User: The target is ribosomal protein S18-alanine N-acetyltransferase from an alphaproteobacterium; the sequence may be one domain of it.

Target: MTNSAISEMPEQWEKGFEALAQIHAQAFSVQGDRPWAAHELRDIVESAGCQTYFEYADDLITGFILTRAVCDEAELITIAVTPDSQKRGTGGRLLDHVTRVLSDQGVKRLFLEVREDNVAAIKLYRSRGFEDVGRRAAYYQTQGGNRVDALCFALILGD

Starting binder, a minibinder: SKEYSIAEVMDELVDLMAEGKVEEAKNYLEEVVEEASPKQKEFFKKFKERVVEFLDKYKERFEKGDEAIVVQFALFLMYLVSELKNQ

Co-folded model of the target and the binder:
């Protein structure tokens, strides 16, 4: 039985952002994406319209999610799940949580971009009703120097 | 009595736990609670209780130099402060 909980993130502690940057880097290192620095995460988290949520189990962080809303639209900036918690539903629970929060706030559409080779993330998004709305050719650069497309998805959040 | 910066207390705890200094971290927390100003004292009592519980639960990992638990400790402190401020 999962005893996880989700809560909002506090702001303005540099070592906390350094720890988040490490979690983010660990979650995305296999894909070859550039790790975000702690100051980049802080700038995003502190920007207007950004909402950050964590999932916890046994006082340990299993993952976090960042969104940013402007007017009636939002962008999913990232979901980062710790390696130990991957494939255990953390990403889905975080996504379900922010979808509910954004809908309650009157947001009508949630957008995201994802590497075309991130099969697990694409499967998750489609399972939640996200639909393909575009593609950006050769958008991401892998560690090997190859480039992969970004798929663009959107979710309609009620009406 | 003293008015503590919560961020500075958390910085010191992470520095101590990065070196596996479990008992030193506990002693520091006792000092913070004892010396805290009246307005901060209840916050730091609750904070200490939760932090000590975490330290005891994961003591062996800290003492073995497990870097992953230090990362988790920093994240734990970050959301603990948020949780306590919202009470």

Nothing here has been measured in a lab: the structures are computed, and each mutation's effect is called from how a structure prediction model scores the interface.

The first mutant is D11E/R50I. In the starting design, D11 on the binder's helix 1 hydrogen-bonds to the target's W13 and forms a salt bridge with its K15, while R50 on helix 3 forms a salt bridge with the target's D59. What happens when both change?

Expert: Predicted binding is reduced, so the starting design remains the incumbent. E11 keeps the salt bridge with the target's K15 and also rests against it, but the hydrogen bond to W13 is gone. I50 makes no steady contact with the target. Isoleucine has no charge to offer D59, which may be part of the cost, though the pair can't be split into separate effects.

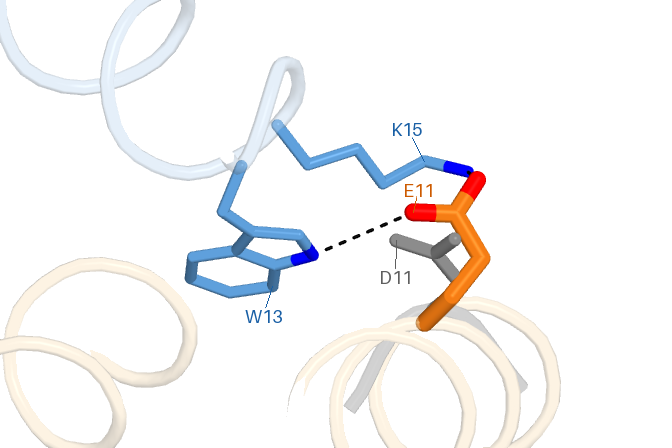
D11E, with the old side chain in gray, the new one in orange, and the target's W13 and K15 in blue. Only one of the repeated predictions is pictured each time, with dashes for its possible hydrogen bonds; some don't hold up in repeat predictions, and the text doesn't count them.

User: Take the same two positions in the incumbent, now as D11W/R50K. One mutation puts a large aromatic where the aspartate meets W13 and K15; the other keeps a positive charge opposite D59. How does that fare?

Expert: This mutant is predicted to destabilize the complex strongly, and the incumbent stays. W11 lies against the target's W13 and K15, but V14, one turn along the binder's helix 1, loses its own contacts with those two residues. K50 finds no steady partner, although the binder's K57 gains a hydrogen bond to the backbone of the target's D58. A likely factor is that tryptophan brings size but no negative charge for K15. Again, the two mutations aren't separated.

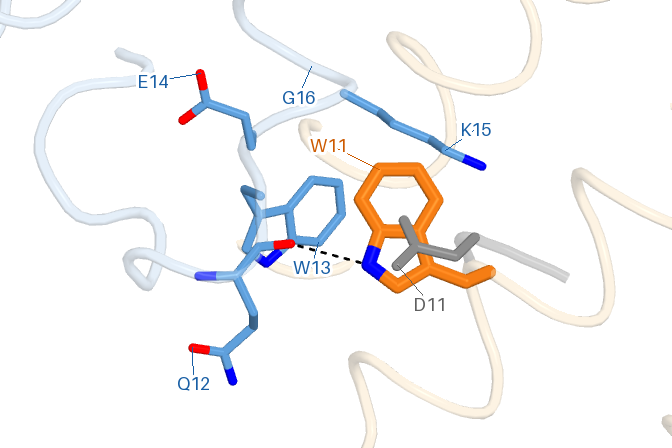
D11W beside the target's Q12, W13, E14, K15 and G16.

User: Now helix 4 of the binder, with Q72L/A74F. Q72 packs against the target's L60 and I61 and hydrogen-bonds to the backbone of I61, and A74 sits against W13. What do a leucine and a phenylalanine do there?

Expert: Predicted binding is greatly reduced, and the incumbent is kept. The model doesn't settle on a trustworthy placement for this complex, so no new contacts can be described for either residue. Leucine's side chain can't make the hydrogen bond that Q72 made, and phenylalanine is far larger than alanine; either could matter, and this mutant can't say which.

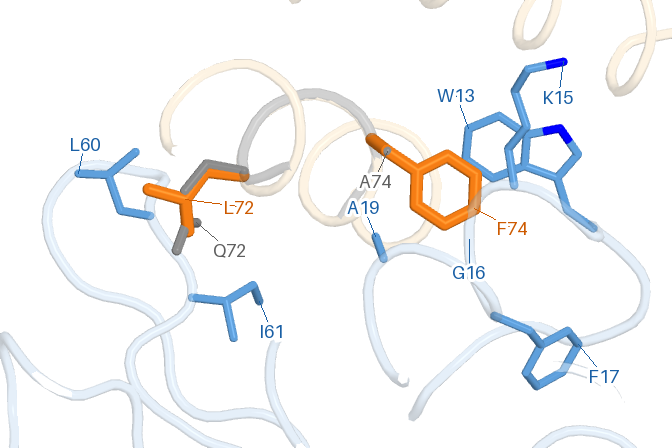
Q72L and A74F laid onto the earlier design's pose, near the target's W13, K15, G16, F17, A19, L60 and I61.

User: Try D11A alone in the incumbent. That removes the side chain that hydrogen-bonds to W13 and pairs with K15, and changes nothing else.

Expert: That single mutation is predicted to destabilize the complex by a large margin, so D11 stays. A11 has only marginal contact with the target's W13 and K15. Elsewhere, the binder's K57 gains a salt bridge with the target's D58, while M78 loses its contact with F54. Alanine has neither charge nor a polar side chain, so losing the pairing with K15 and the hydrogen bond to W13 is the likely reason. Here the effect belongs to position 11 alone.

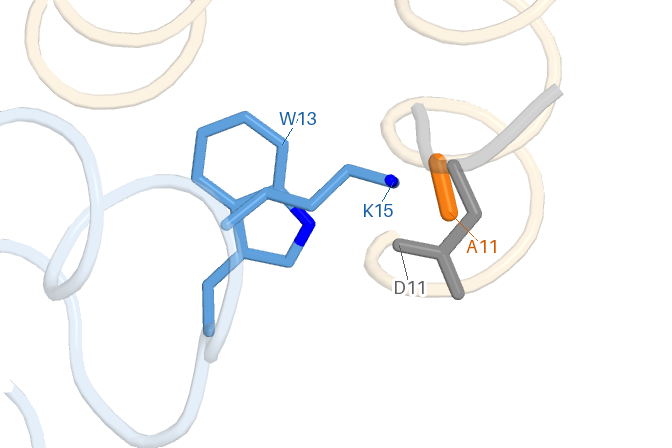
D11A beside the target's W13 and K15.

User: What about A74V, also on its own? The alanine on helix 4 touches only W13, and valine is modestly larger.

Expert: Predicted binding is essentially unchanged, and the incumbent keeps its alanine. V74 reaches the target's W13, K15 and A19, and K57 gains a salt bridge with D58. Against that, the binder's D15 loses its salt bridge with the target's K15, and M78 loses contact with F54. The gains and losses may simply offset each other.

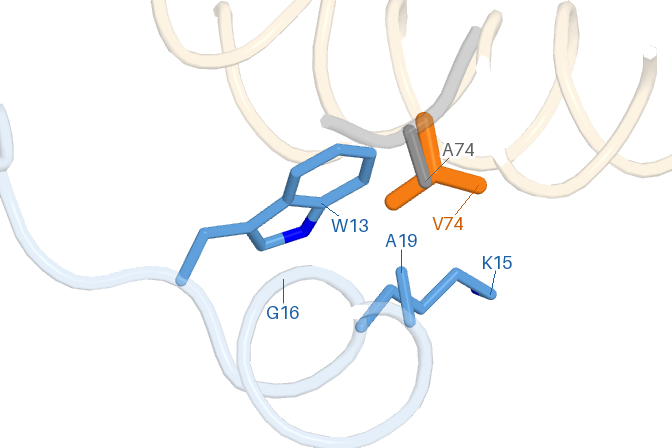
A74V beside the target's W13, K15, G16 and A19.

User: The next mutant is A68N/Y79R, both on helix 4. A68 has no steady contact with the target, while Y79 packs on Y56 and I61. Does swapping in two polar residues help or hurt?

Expert: Predicted binding is improved, and this double mutant becomes the new incumbent. N68 hydrogen-bonds to the target's Q26. R79 still lies against Y56, gives up I61, and hydrogen-bonds to the backbone of D58. There are losses too: R50's salt bridge with D59 and Y58's hydrogen bond to the backbone of D58. Arginine's positive charge plausibly suits a patch holding D58 and D59, but the mutations came together and neither can claim the gain.

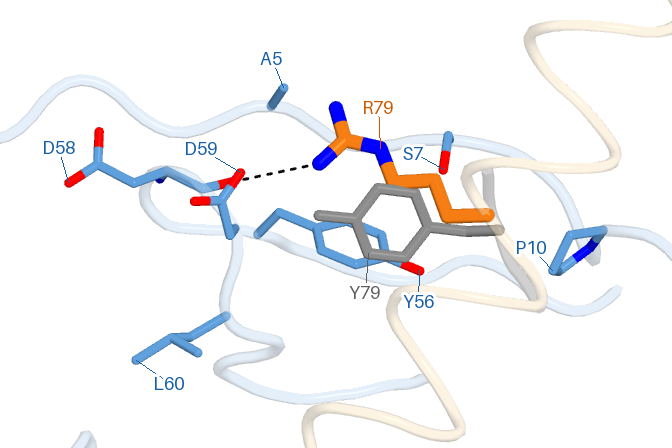
Y79R among the target's A5, S7, P10, Y56, D58, D59 and L60.

User: In that incumbent, Y58 on helix 3 still packs on the target's L60. What does Y58E do?

Expert: Predicted binding holds steady, so the mutation isn't carried forward. E58 has only slight contact with L60, and M78 loses its contact with W13, but R50 regains its salt bridge with D59. The restored salt bridge may compensate for the lost packing.

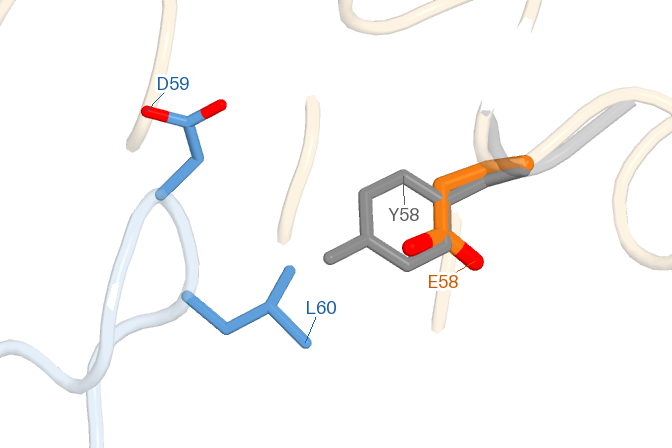
Y58E beside the target's D59 and L60.

User: Then D15L/R79W. D15 on helix 1 forms a salt bridge with the target's K15, and R79 packs on Y56 while hydrogen-bonding to the backbone of D58.

Expert: This one is predicted to destabilize the complex, and the incumbent stands. L15 makes no steady contact with the target. W79 stays against Y56 and hydrogen-bonds to S7, but no longer to D58. Around them, Y58 recovers its hydrogen bond to the backbone of D58, K57 shifts its salt bridge from D59 to D58, and M78 loses W13. An uncharged leucine can't pair with K15, a plausible contributor, though the tryptophan may share the blame.

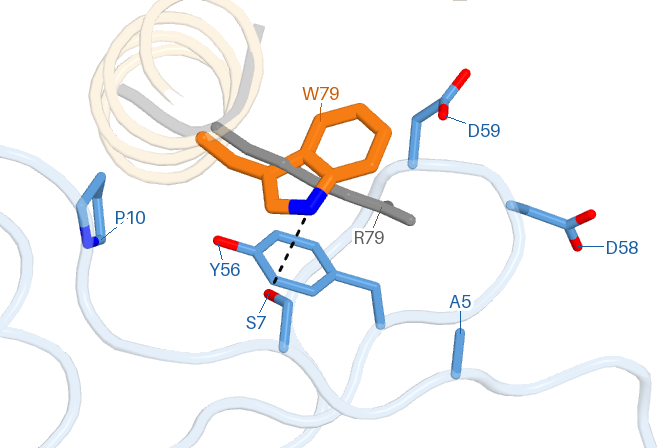
R79W among the target's A5, S7, P10, Y56, D58 and D59.

User: And D11Y/R79Y? In the incumbent, D11 hydrogen-bonds to W13 and lies against K15. The second mutation returns position 79 to its starting tyrosine, now with N68 present.

Expert: Predicted binding drops sharply, and the incumbent is unchanged. Y11 packs on both W13 and K15, and Y79 packs on Y56 without the hydrogen bond to D58's backbone. Y58 regains its own hydrogen bond there, but K57's salt bridge with D59 and L77's contact with W13 disappear. Tyrosine at 11 touches the right residues without giving K15 a negative charge, which may be the main problem; the mutant doesn't isolate it.

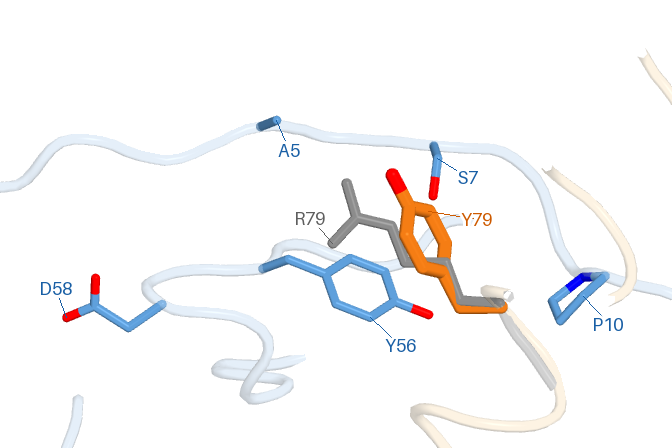
R79Y among the target's A5, S7, P10, Y56 and D58.

User: Two hydrophobic residues next: V14A/L77E. V14 on helix 1 packs on W13 and K15, and L77 on helix 4 packs on W13.

Expert: The model sees no real change in binding, so both original residues stay. A14 keeps W13 but loses K15, and E77 still touches W13. The binder's S82 gains contact with the target's E11, while K57 loses its salt bridge with D59. Since both new residues keep their contact with W13, the small effect is reasonable, though opposing effects could also be hidden in the pair.

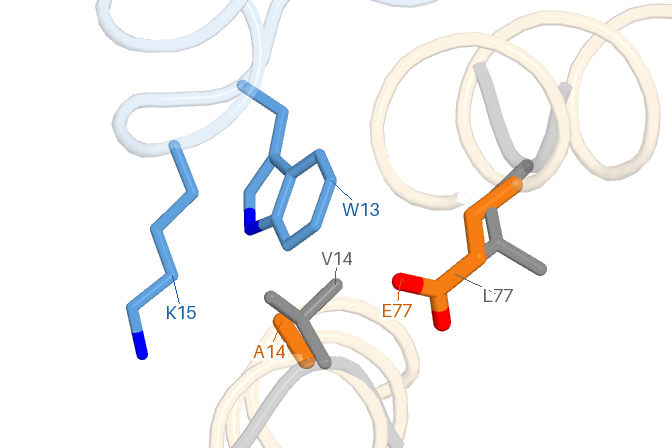
V14A and L77E beside the target's W13 and K15.

User: How about larger side chains on helix 4, with A74M/M78Y? A74 touches W13, while M78 packs on M9, P10, W13 and G16.

Expert: The mutant is predicted to be much weaker, and the incumbent remains. M74 packs on W13 and A19. Y78 covers M9, P10, E11, Q12 and W13, and hydrogen-bonds to the backbone of the target's E11, though it loses G16. On paper that is more contact, not less, so the contacts don't explain the fall. Added bulk might force a strained fit, but that is only a guess.

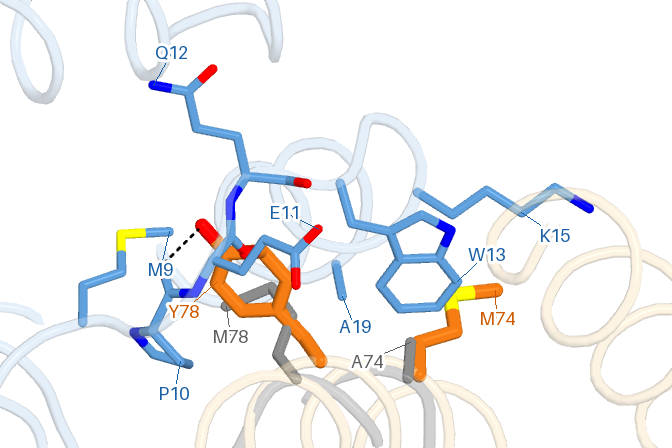
A74M and M78Y among the target's M9, P10, E11, Q12, W13, K15 and A19.

User: Next is A7R/A74P. A7, near the start of helix 1, has only slight contact with W13, and A74 packs on W13. Proline usually disturbs a helix, so what happens?

Expert: Predicted binding is improved, and A7R/A74P joins A68N/Y79R in the new incumbent. R7 packs on the target's E11 and W13, forms a salt bridge with E11, and hydrogen-bonds to the backbone of Q12. P74 touches W13 and A19. Elsewhere, E67 hydrogen-bonds to Q22, I69 packs on L60, and S82 hydrogen-bonds to the backbone of E11. Arginine's charge suits the acidic E11, a likely help, but the share owed to each mutation is unknown.

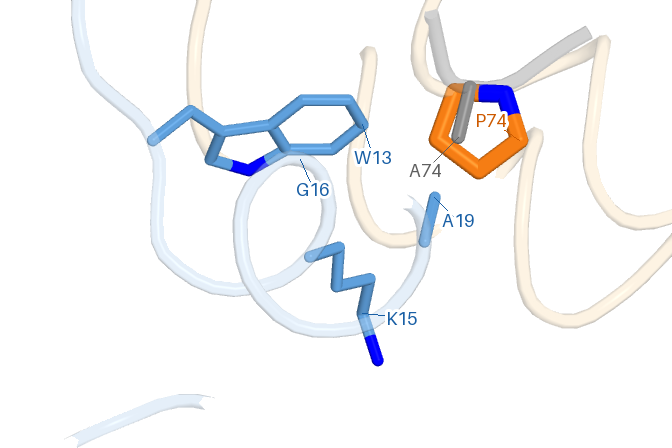
A74P beside the target's W13, K15, G16 and A19.

User: From there, D15G/P74R. D15 holds its salt bridge with the target's K15, and P74 packs on W13 and A19.

Expert: Predicted binding is greatly reduced, and the incumbent holds. G15 has no steady contact with the target, and R74 packs on K15 instead of W13 and A19. The damage spreads along helix 1: D11 loses both W13 and K15, and V14 loses W13. N68's hydrogen bond to Q26 is the one gain. Removing a negative charge near K15 while adding a positive one is a plausible cause, with the two contributions unseparated.

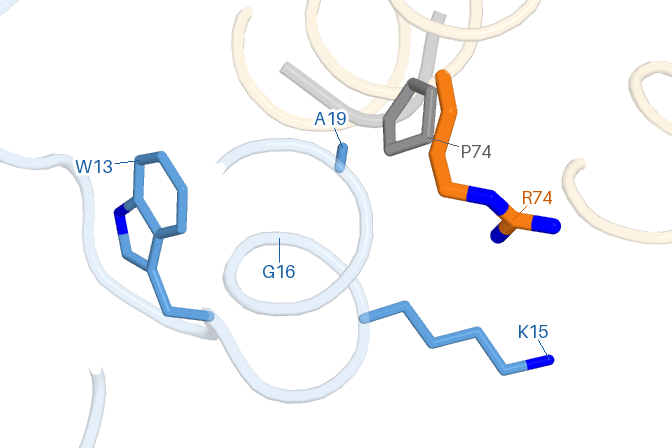
P74R beside the target's W13, K15, G16 and A19.

User: Does V14T matter by itself? The valine packs on W13 and K15.

Expert: Hardly: predicted binding is unchanged, and valine stays. T14 keeps contact with both W13 and K15, and the only listed loss is E67's hydrogen bond to Q22. Threonine is close to valine in size, which probably explains why so little changes.

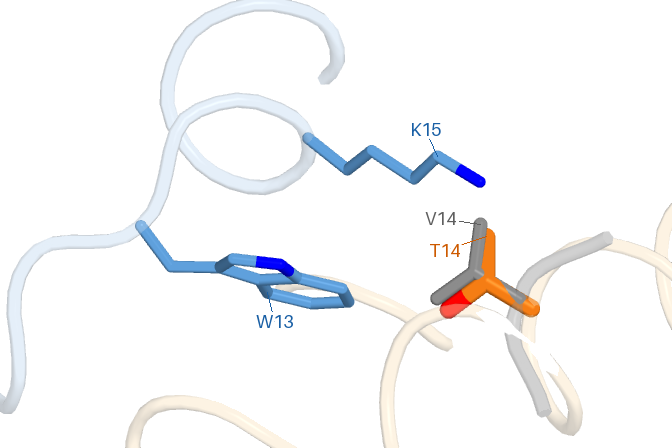
V14T beside the target's W13 and K15.

User: Finally for helix 4, M78G. This methionine packs on M9, P10, W13 and G16, and glycine has no side chain to replace it.

Expert: Predicted binding is improved, and M78G is carried forward. G78 retains only slight contact with W13. R7 loses its salt bridge with E11 and its hydrogen bond to Q12, and D11 trades its hydrogen bond to W13 for a salt bridge with K15. N68 now packs on and hydrogen-bonds to the target's D84. The gain belongs to this one mutation, but the contacts don't clearly explain it; relief from a bulky side chain is one possibility.

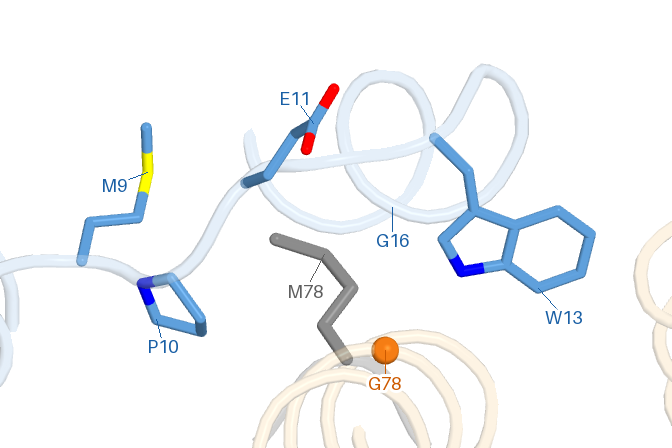
M78G among the target's M9, P10, E11, W13 and G16.

User: Which design is best overall, and how does it differ from the start?

Expert: It is the last incumbent, carrying A7R, A68N, A74P, M78G and Y79R. Its predicted binding is far better than the starting design's, and its modelled interface is confident.

Final design: SKEYSIREVMDELVDLMAEGKVEEAKNYLEEVVEEASPKQKEFFKKFKERVVEFLDKYKERFEKGDENIVVQFPLFLGRLVSELKNQ

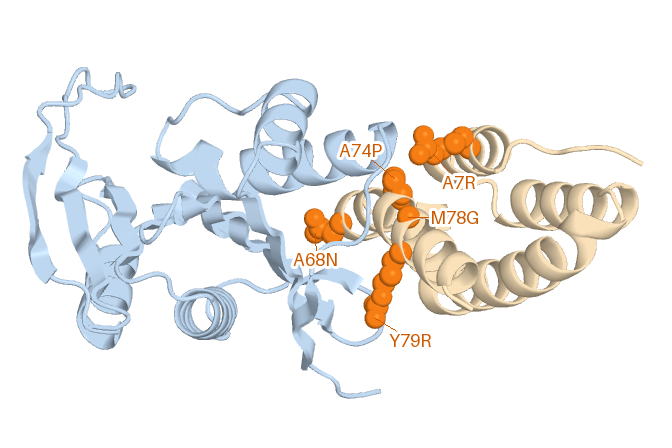
The whole final complex, with the target in pale blue, the binder in pale orange, and the side chains that differ from the start as orange spheres.

User: So what does this target want from a binder?

Expert: The predictions favor negative charge on helix 1 facing the target's K15. Aspartate at 11 is the clearest case: alanine alone is costly there, and glutamate, tryptophan and tyrosine all appear in weakened mutants. D15 probably helps as well, but its replacements were only tried in pairs, and A74V lost its salt bridge at no predicted cost.

Around W13, they favor a compact residue at 74. Valine is neutral and proline belongs to an improved pair, while phenylalanine, methionine and arginine all occur in sharply weakened ones. At 78, glycine beats methionine, and tyrosine sits in a poor pair, so filling that spot with bulk looks unwise. Position 14 is forgiving: threonine is neutral, as is alanine alongside L77E.

Near the acidic D58, D59 and D84, positive charge looks suitable. In the final model, K57 pairs with D58 and D59, and R61 with D84, though neither was mutated. Arginine at 79 came with an improved pair, whereas tryptophan and tyrosine there came with weakened ones. R50 is less certain, since its salt bridge vanished in an improved mutant. Y58 tolerates glutamate.

Polar N68 and R7 also arrived in improved pairs, so their own worth is unproven. Q72 is best kept for its contacts with L60 and I61, with the caution that its leucine swap was tested only beside A74F. V71 and L75 supply greasy contact with A19 and its neighbors; they were never varied, so keeping them hydrophobic is sensible but untested.

The broader lesson is to match charge first, keep helix 4 slim where it meets W13, and not to assume that more contact means stronger predicted binding.